# Nanobody substitutions at the helical surface of FlaI

Target, the flagellar rod protein FlaI from Vibrio (possibly a single domain of it): MFNELTQLRELDRLLVSFLEKDEINAEEIVHQVDKREQLLKSILQQIEQTPEVVDKDEWQAAIERTKKVVLLMQANTDKIAGYLKKYRHGNKSVQLYKQFL

Starting binder, a 124-residue nanobody: QVQLQESGGGLVQPGSSLRLSCAASGFLFDSYGMHWVRQAPGKGPEWVSSINWFGETTNYATSVKGRFSISRDNPSKTLYLQMNSLRPEDSAVYYCARSVPLSLRPSAESLDYRGQGTQVTVSS

In silico complex, binder last:
């Protein structure tokens, strides 16, 4: 089993749960996005070396989940940016806002 | 082998249109977000436009919005940039680039460039 695709699935479930809360925790979302991006880099290195090992059904499911996560993040961009501006100051807050845009 | 081949540039007059193409091979094109970036002589790279892997979300730099249109054809593994109402300041080498597949970030500094670019020159 391609273990990293399973980790991606669980991370995406967690992201969806954070994005559906009434109270958005921007730090936790950015942390999970960074973790997700690192995991994707590892997955891509394996796919580029040995594309035949990719579970096609799991990959297609990852594509569909990612569409949902992107839409949820876009819908919450103003909340996340507003939170960062209100409660955190400085260059890191602006950089986090640009990452979601 | 991952390959990106840009084409469609040329020398044109202001107000003209050009359509750039980027032929991709050697990777799962349908899973990657794609970007156009341009670089004029003596200047740093300037991001122009992006399109997500399924073609529904596009973004444009303010300088080109309303004049340029990004699109992709996943069956043919080809990315396009339709450039209308060209201005002298649009003159540059244009590169296509791929981002990390399934990426949640709309803009990333770690774009992967593989091609030679295509020269666009807008001059009267």
């Amino acid at each position: 089993m391609f273990n990293e695709l399973t980790q991606l699935r669980e991370l995406d479930r967690l992201l969806v749960s954070f994005l559906e809360k009434d109270e958005i925790n921007a730090e936790e979302i950015v942390h999970q996005v960074d973790k997700r991006e690192q995991l994707l880099k590892s997955i891509l290195q394996q796919i580029e070396q040995t594309p035949e090992v990719v579970d096609k059904d799991e990959w297609q499911a990852a594509i569909e989940r990612t569409k949902k996560v992107v839409l949820l993040m876009q819908a919450n961009t103003d909340k996340i940016a507003g939170y960062l501006k209100k409660y955190r100051h400085g260059n890191k807050s602006v950089q986090l806002y640009k990452q979601f845009l | 082998q991952v390959q990106l081949q840009e084409s469609g540039g040329g020398l044109v007059q202001p107000g003209s249109s050009l359509r750039l193409s980027c032929a991709a091979s050697g990777f799962l094109f349908d899973s990657y977000g794609m970007h156009w970036v341009r670089q004029a002589p003596g200047k740093g790279p300037e991001w122009v436009s992006s399109i997500n892997w399924f073609g529904e979300t596009t973004n444009y730099a303010t300088s080109v919005k309303g004049r340029f249109s990004i699109s992709r054809d996943n069956p043919s593994k080809t990315l396009y940039l339709q450039m209308n109402s060209l201005r002298p300041e649009d003159s540059a080498v244009y590169y296509c680039a791929r981002s990390v597949p399934l990426s949640l970030r709309p803009s990333a500094e770690s774009l992967d460039y593989r091609g030679q670019g295509t020269q666009v020159t807008v001059s009267s």

All structures and binding outcomes described here were predicted by computation, not measured. Residues are numbered sequentially along each chain, without an antibody numbering scheme.

The site was largely helical. In the starting model, the binder's CDR3 loop lay against hydrophobic target residues, including L40, L44, W59, I63 and V69, and made polar contacts with D34, R36 and E37. CDR2 rested near target T66 and K67, and CDR1 reached target E48. Each round was built on the best design so far, the current lead, and compared with it.

## CDR3 and its neighbouring loops

Round 1 combined T57A, P101F and L104E. Binder T57 had grazed target Q74, P101 had rested on target L44, and L104 had packed against target V33, R36 and V69, with a backbone hydrogen bond to E37. The variant underperformed in silico. It could not be placed reliably on the target, but a charge in place of a packed leucine was one plausible cost.

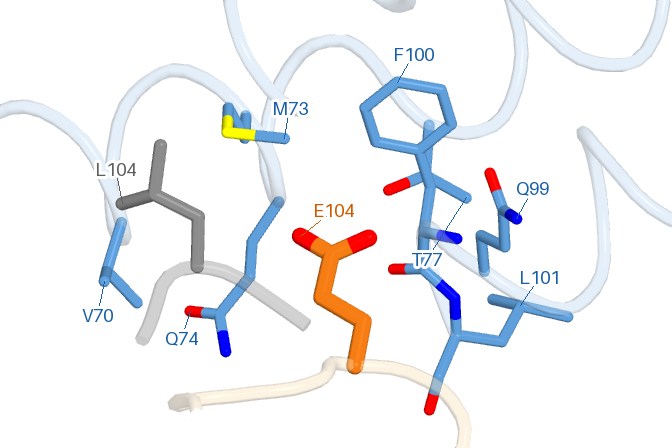
L104E overlaid on the earlier pose near target V70, M73 and Q74, with the old side chain gray, the new one orange and target residues blue. The close-ups each come from a single predicted structure, whose polar contacts are dashed; the text goes by what most predictions agree on, which may be fewer bonds.

Round 2 paired F54Y, at a light contact with target K67, with P101L, at the contact with target L44. Predicted affinity was lower. No dependable pose emerged. Proline may help shape CDR3, although the added hydroxyl at position 54 could also have been responsible.

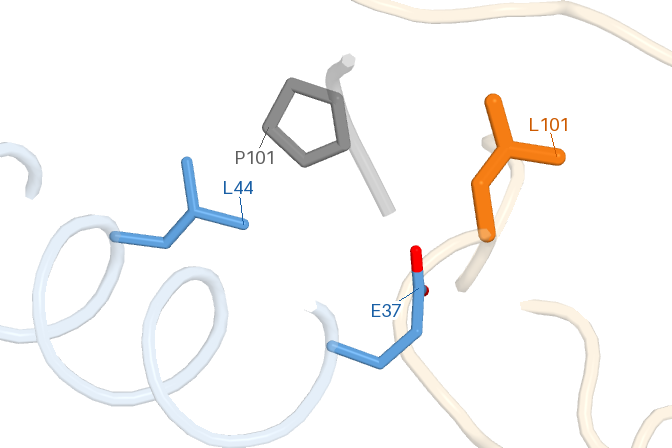
P101L overlaid on the earlier pose, with target E37 and L44.

In round 3, F54E replaced the same ring beside target K67, and P106L replaced a proline lying against target Q99 and L101. The pair came out behind in the prediction. Its binding geometry was uncertain, so nothing showed whether the glutamate could pair with the nearby lysine.

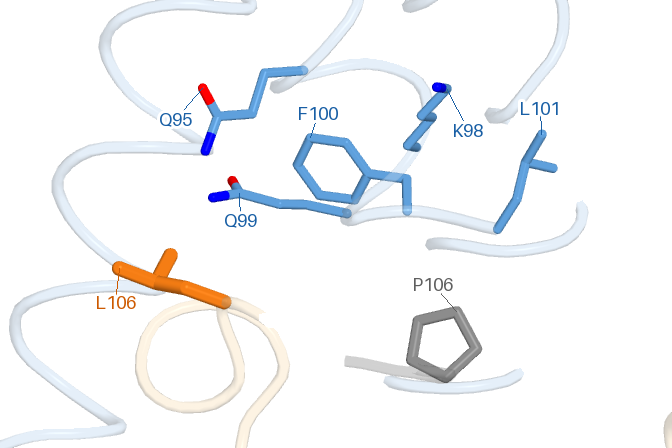
P106L overlaid on the earlier pose, with target Q99, F100 and L101.

Round 4 introduced Y32N and L102Y. Binder Y32 had hydrogen-bonded to target E48. L102 had occupied a pocket formed by target L40, W59, A62, I63 and T66, while its backbone bonded to R36. This variant underperformed the current lead in silico and gave no trustworthy pose. Asparagine may have been too short to reach E48, or the pocket may have disfavored a hydroxyl.

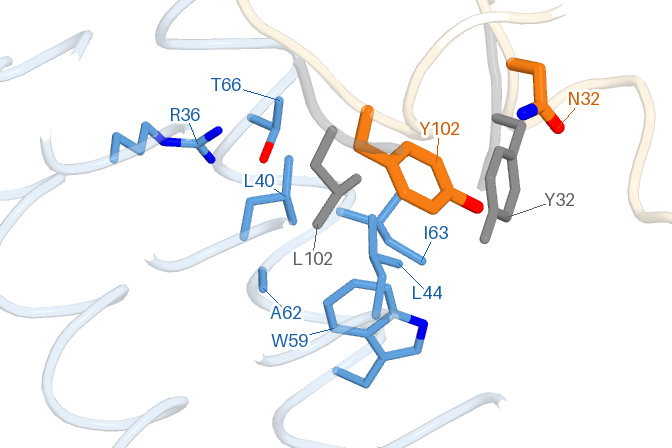
L102Y and Y32N, with target L40, L44, W59 and I63.

Round 5 changed only that pocket leucine, through L102I. Predicted affinity fell. The new contacts could not be assigned, but because the two residues match in size and are both hydrophobic, shape was the likely cause. Isoleucine branches next to the backbone, where it may crowd the loop or enter the pocket poorly.

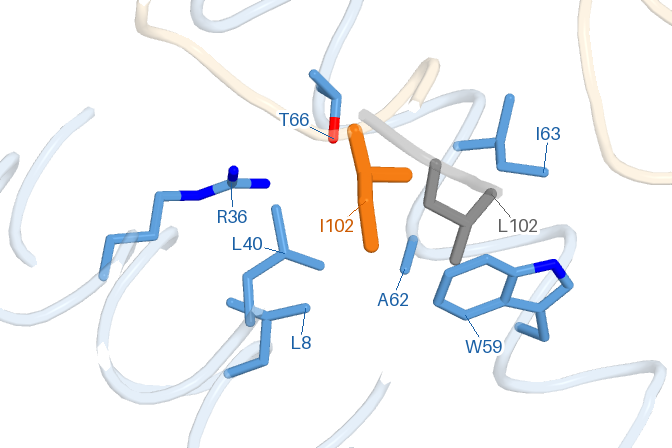
L102I among target L40, W59, A62, I63 and T66.

Round 6 brought together F54E beside target K67, L102Y in the pocket, and L104D at the contact with target V33, R36 and V69. The prediction put it behind the current lead, without a reliable pose. Making three hydrophobic positions more polar probably cost packing, though their separate effects were unknown.

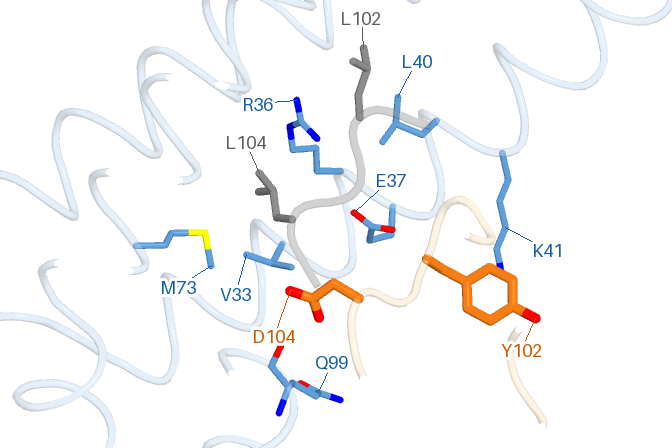
L104D and L102Y overlaid on the earlier pose, with target V33, R36, E37 and L40.

## The CDR2 edge

Round 7 tested T57S, removing a methyl group from a residue that only brushed target Q74. Predicted affinity was essentially unchanged, and the starting design remained the current lead. The pose was uncertain, but the result suggested that the methyl contributed little.

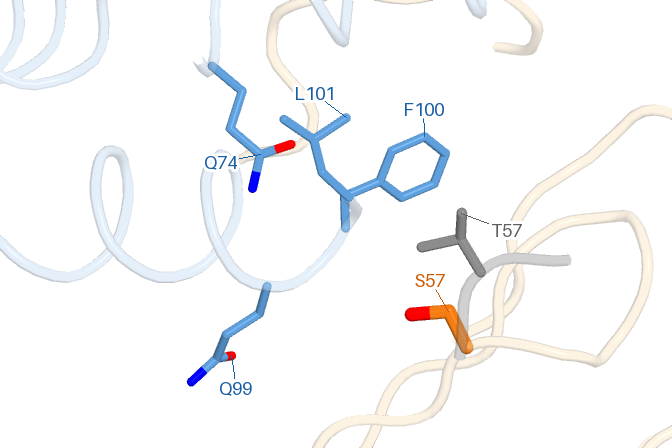
T57S, with target Q74, Q99, F100 and L101.

Round 8 combined W53F and L111I. Binder W53 had lain against target I63, T66 and K67, whereas L111 had no persistent contact. The variant outperformed the starting design in silico and became the current lead. F53 kept target T66 and K67 but lost I63, and I111 still had no steady partner. Elsewhere, binder Y32 gained packing against target L44, and binder L104 lost its backbone bond to target E37. The smaller ring may have let the loops settle better, but neither substitution was tested alone.

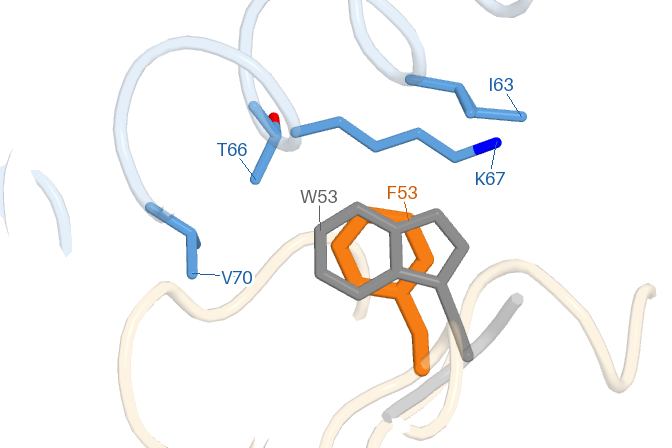
W53F beside target I63, T66, K67 and V70.

## CDR3 at the hydrophobic pocket

Round 9 made P101I, at the contact with target L44, and L102V, in the pocket. Predicted affinity was far lower, and no credible pose was found. Valine is shorter than leucine and branches like isoleucine, so it probably fitted poorly. Losing the adjacent proline may have compounded the effect.

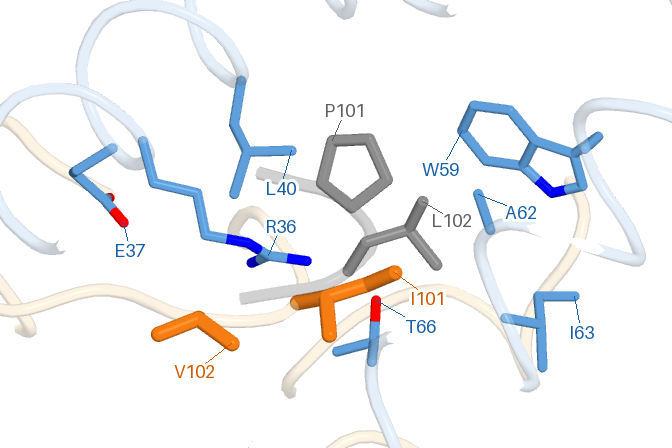
L102V and P101I overlaid on the earlier pose, with target R36, L40, W59 and I63.

In round 10, L102W alone replaced the pocket leucine. It came out about level in the prediction and was not carried forward. Tryptophan kept the pocket contacts and the backbone bond to target R36, and also reached target L8. The pose shifted, bringing binder L28 onto target E48 and binder V37 onto target F100, while binder Y32 left target L44. The pocket apparently accepted a large, mostly nonpolar side chain without rewarding the extra bulk.

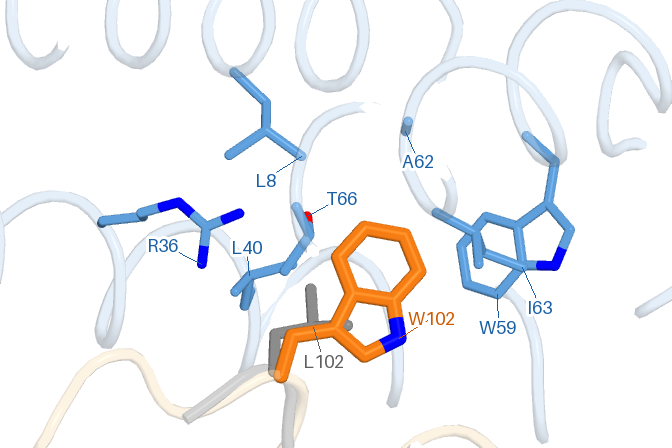
L102W with the old binder overlaid on the new pose, among target L8, L40, W59 and I63.

Round 11 tested S103G. This serine had hydrogen-bonded to target E37 at the start but only skimmed it in the current lead. Predicted affinity was higher, and the substitution was kept. The pose moved, leaving G103 in slight contact with target V70. So small a contact hardly explained the gain; glycine may instead have allowed a more comfortable turn between binder L102 and L104.

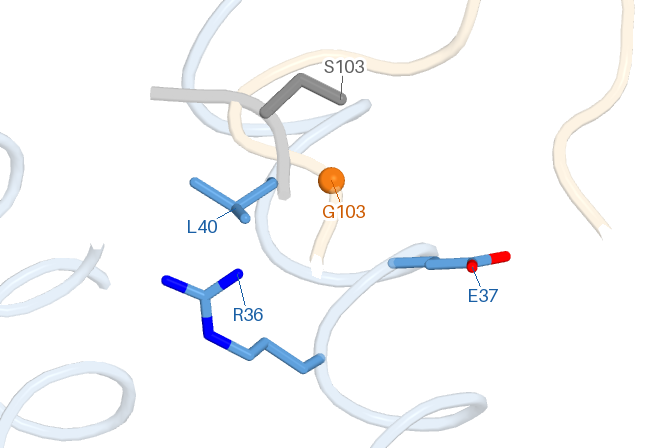
S103G, with target R36, E37 and L40.

## Contacts across the three loops

Round 12 paired T57K with S107G. Binder T57 now hydrogen-bonded to target Q74, and S107 had no stable partner. The variant performed about the same in silico, so the current lead stood. K57 merely brushed Q74 and G107 made no lasting contact, suggesting that the hydrogen bond was dispensable.

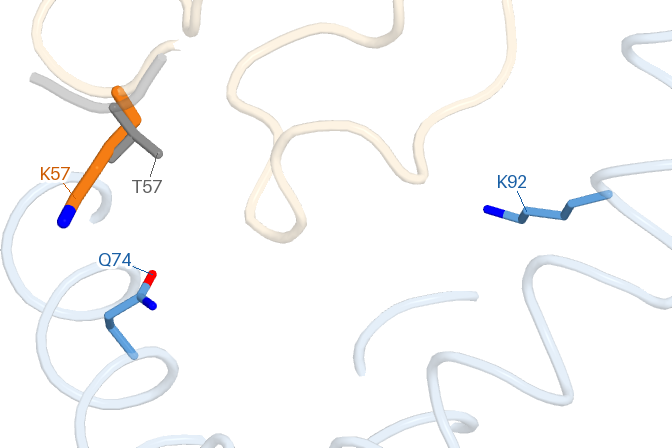
T57K, with target Q74 and K92.

Round 13 combined N52Q, L102N and P106Q. Binder N52 had grazed target V70, L102 had filled the pocket, and P106 no longer had a steady contact. The variant came out far behind in the prediction. In a shifted pose, Q52 packed against target V70 and Q106 brushed target Q99 and L101, while binder L28 and V100 gained target I47 and K41, respectively. N102 kept its backbone bond to target R36 but left the pocket, lying against target E37 and bonding to the backbone of V33. The lost hydrophobic packing was the likeliest cost, though it was not isolated.

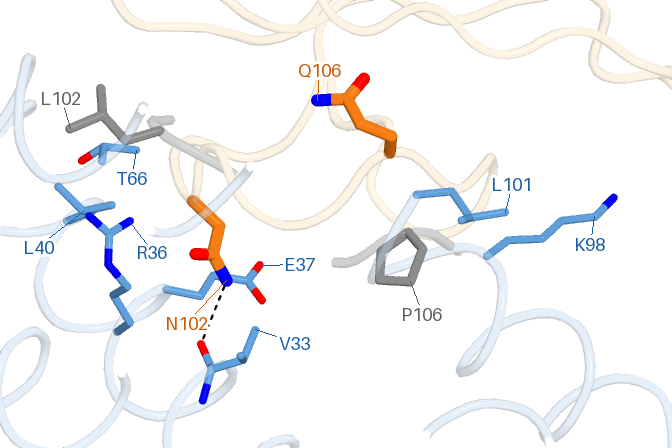
L102N and P106Q, with target V33, R36, E37 and L101.

Round 14 made L102Y in the pocket and E109N at a position without a regular target contact. Predicted affinity dropped. Y102 retained the leucine's contacts and added target L44, but the pose shifted, separating binder T57 from target Q74 and binder P101 from target L40. Since tryptophan had been tolerated, tyrosine's hydroxyl or geometry seemed a likelier problem than its size. An effect of E109N could not be excluded.

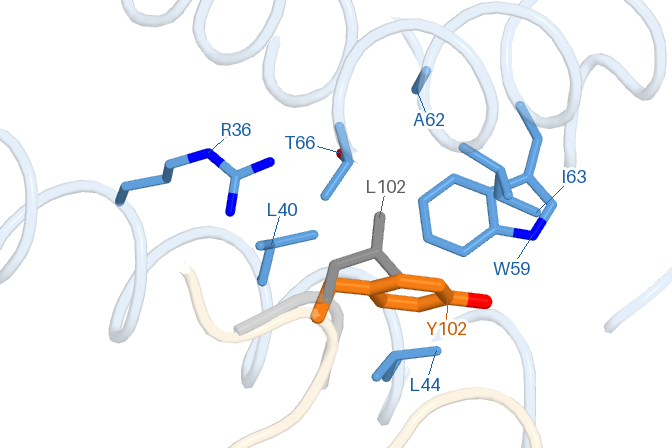
L102Y among target L40, L44, W59, I63 and T66.

Round 15 introduced F53L, F54R and A108K. Binder F53 had rested on target T66, F54 on target K67 and V70, and A108 had lightly touched target Q95 and L96. The combination underperformed in silico. L53 moved to target I63, R54 hydrogen-bonded to target Q60, and K108 found no steady partner. The repositioned binder gained contacts with target P51 and W59, but lost those of Y32, T57 and P101 with target L44, Q74 and L40, respectively. The aromatic pair may have helped to seat CDR2.

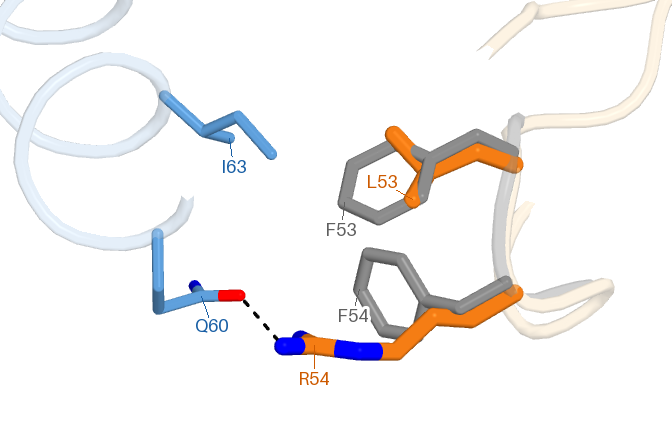
F53L and F54R with the old binder overlaid on the new pose, near target Q60 and I63.

Round 16 combined Y32W, V100M and L104I. Binder Y32 had packed against target L44 and bonded to E48, V100 had skimmed target E37 and K41, and L104 had contacted target R36, V69 and M73. Predicted affinity was lower. W32 kept L44 but lost the hydrogen bond, M100 lay against target L40 and K41, and I104 added target V33 and V70. Binder L28 and S31 reached target W59, while binder P101 lost target L40 and K41. The added packing may not have repaid the lost bond and proline contacts.

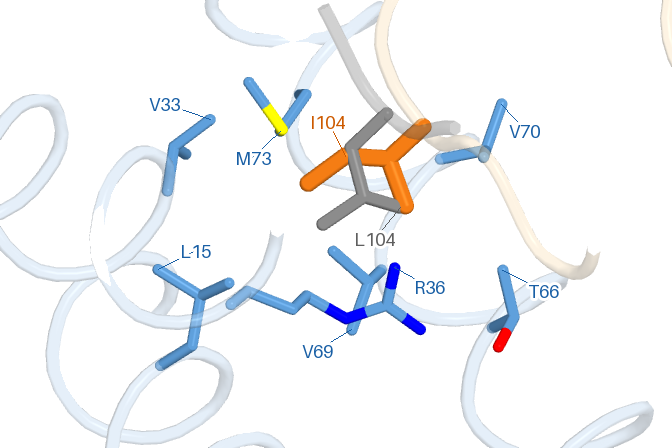
L104I among target V33, R36, V69, V70 and M73.

## CDR3 beside the target's C-terminal region

Round 17 made S107D, A108L and E109G. Binder A108 had brushed target Q95 and L96, and neither neighbour had a persistent contact. The variant came out ahead in the prediction and became the current lead. D107 packed against target R88 and formed a salt bridge with it. L108 and G109 had no steady partners, and binder L104 lost target M73. The new charge pair was a plausible source of the gain, but the three substitutions were not separated.

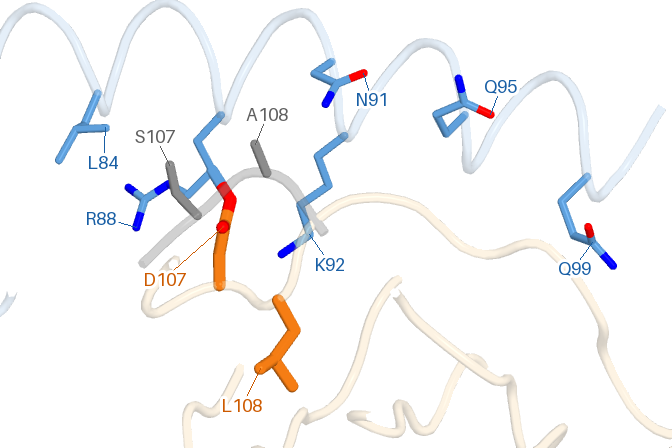
S107D and A108L, with target R88, N91, K92 and Q95.

## The whole interface

The best design overall came from round 17 and carried W53F, S103G, S107D, A108L, E109G and L111I. It far outperformed the starting design in silico, and its interface was modelled with moderate confidence.

Its sequence: QVQLQESGGGLVQPGSSLRLSCAASGFLFDSYGMHWVRQAPGKGPEWVSSINFFGETTNYATSVKGRFSISRDNPSKTLYLQMNSLRPEDSAVYYCARSVPLGLRPDLGSIDYRGQGTQVTVSS

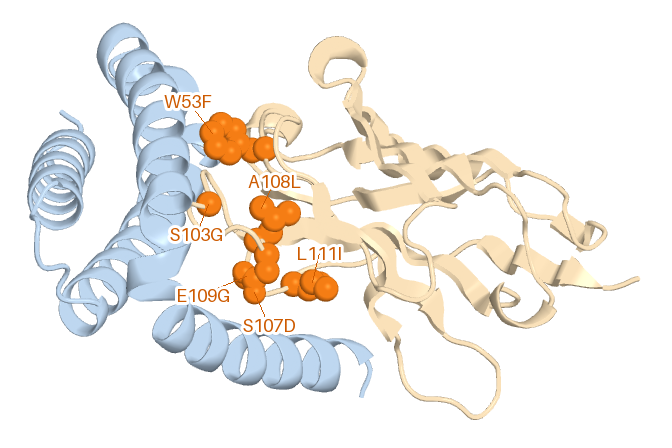
The final complex, with the target pale blue, the binder pale orange and side chains that differ from the start as orange spheres.

## What FlaI asks of a binder

The predictions favored a hydrophobic anchor at binder position 102, set among target L40, W59, I63 and T66, with its backbone bonded to R36. Leucine and tryptophan served about equally, whereas isoleucine fell behind, as did every combination containing valine, tyrosine or asparagine there. Glycine was preferred to serine at 103. All variants that replaced binder P101 or L104 had lower predicted affinity, although each also carried other substitutions.

Around this anchor, the favored design placed binder F53 and F54 against target T66, K67 and V70, and used Y32 both to pack against target L44 and to bond to E48. Complementary charges flanked the core, with binder R105 meeting target D34 and E37, and binder D107 meeting target R88. The binder's framework residues V37, P45, Y95 and R114 packed around target F100, though they, like R105, were never varied. Position 57 appeared tolerant of serine or lysine.

On this evidence, the predictions favor keeping the proline, both leucines and the aromatic contacts, while avoiding branching next to the backbone at 102 and acidic residues at 54 or 104. They give little reason to add bulk simply to gain contacts, since several variants touched new target residues without any rise in predicted affinity.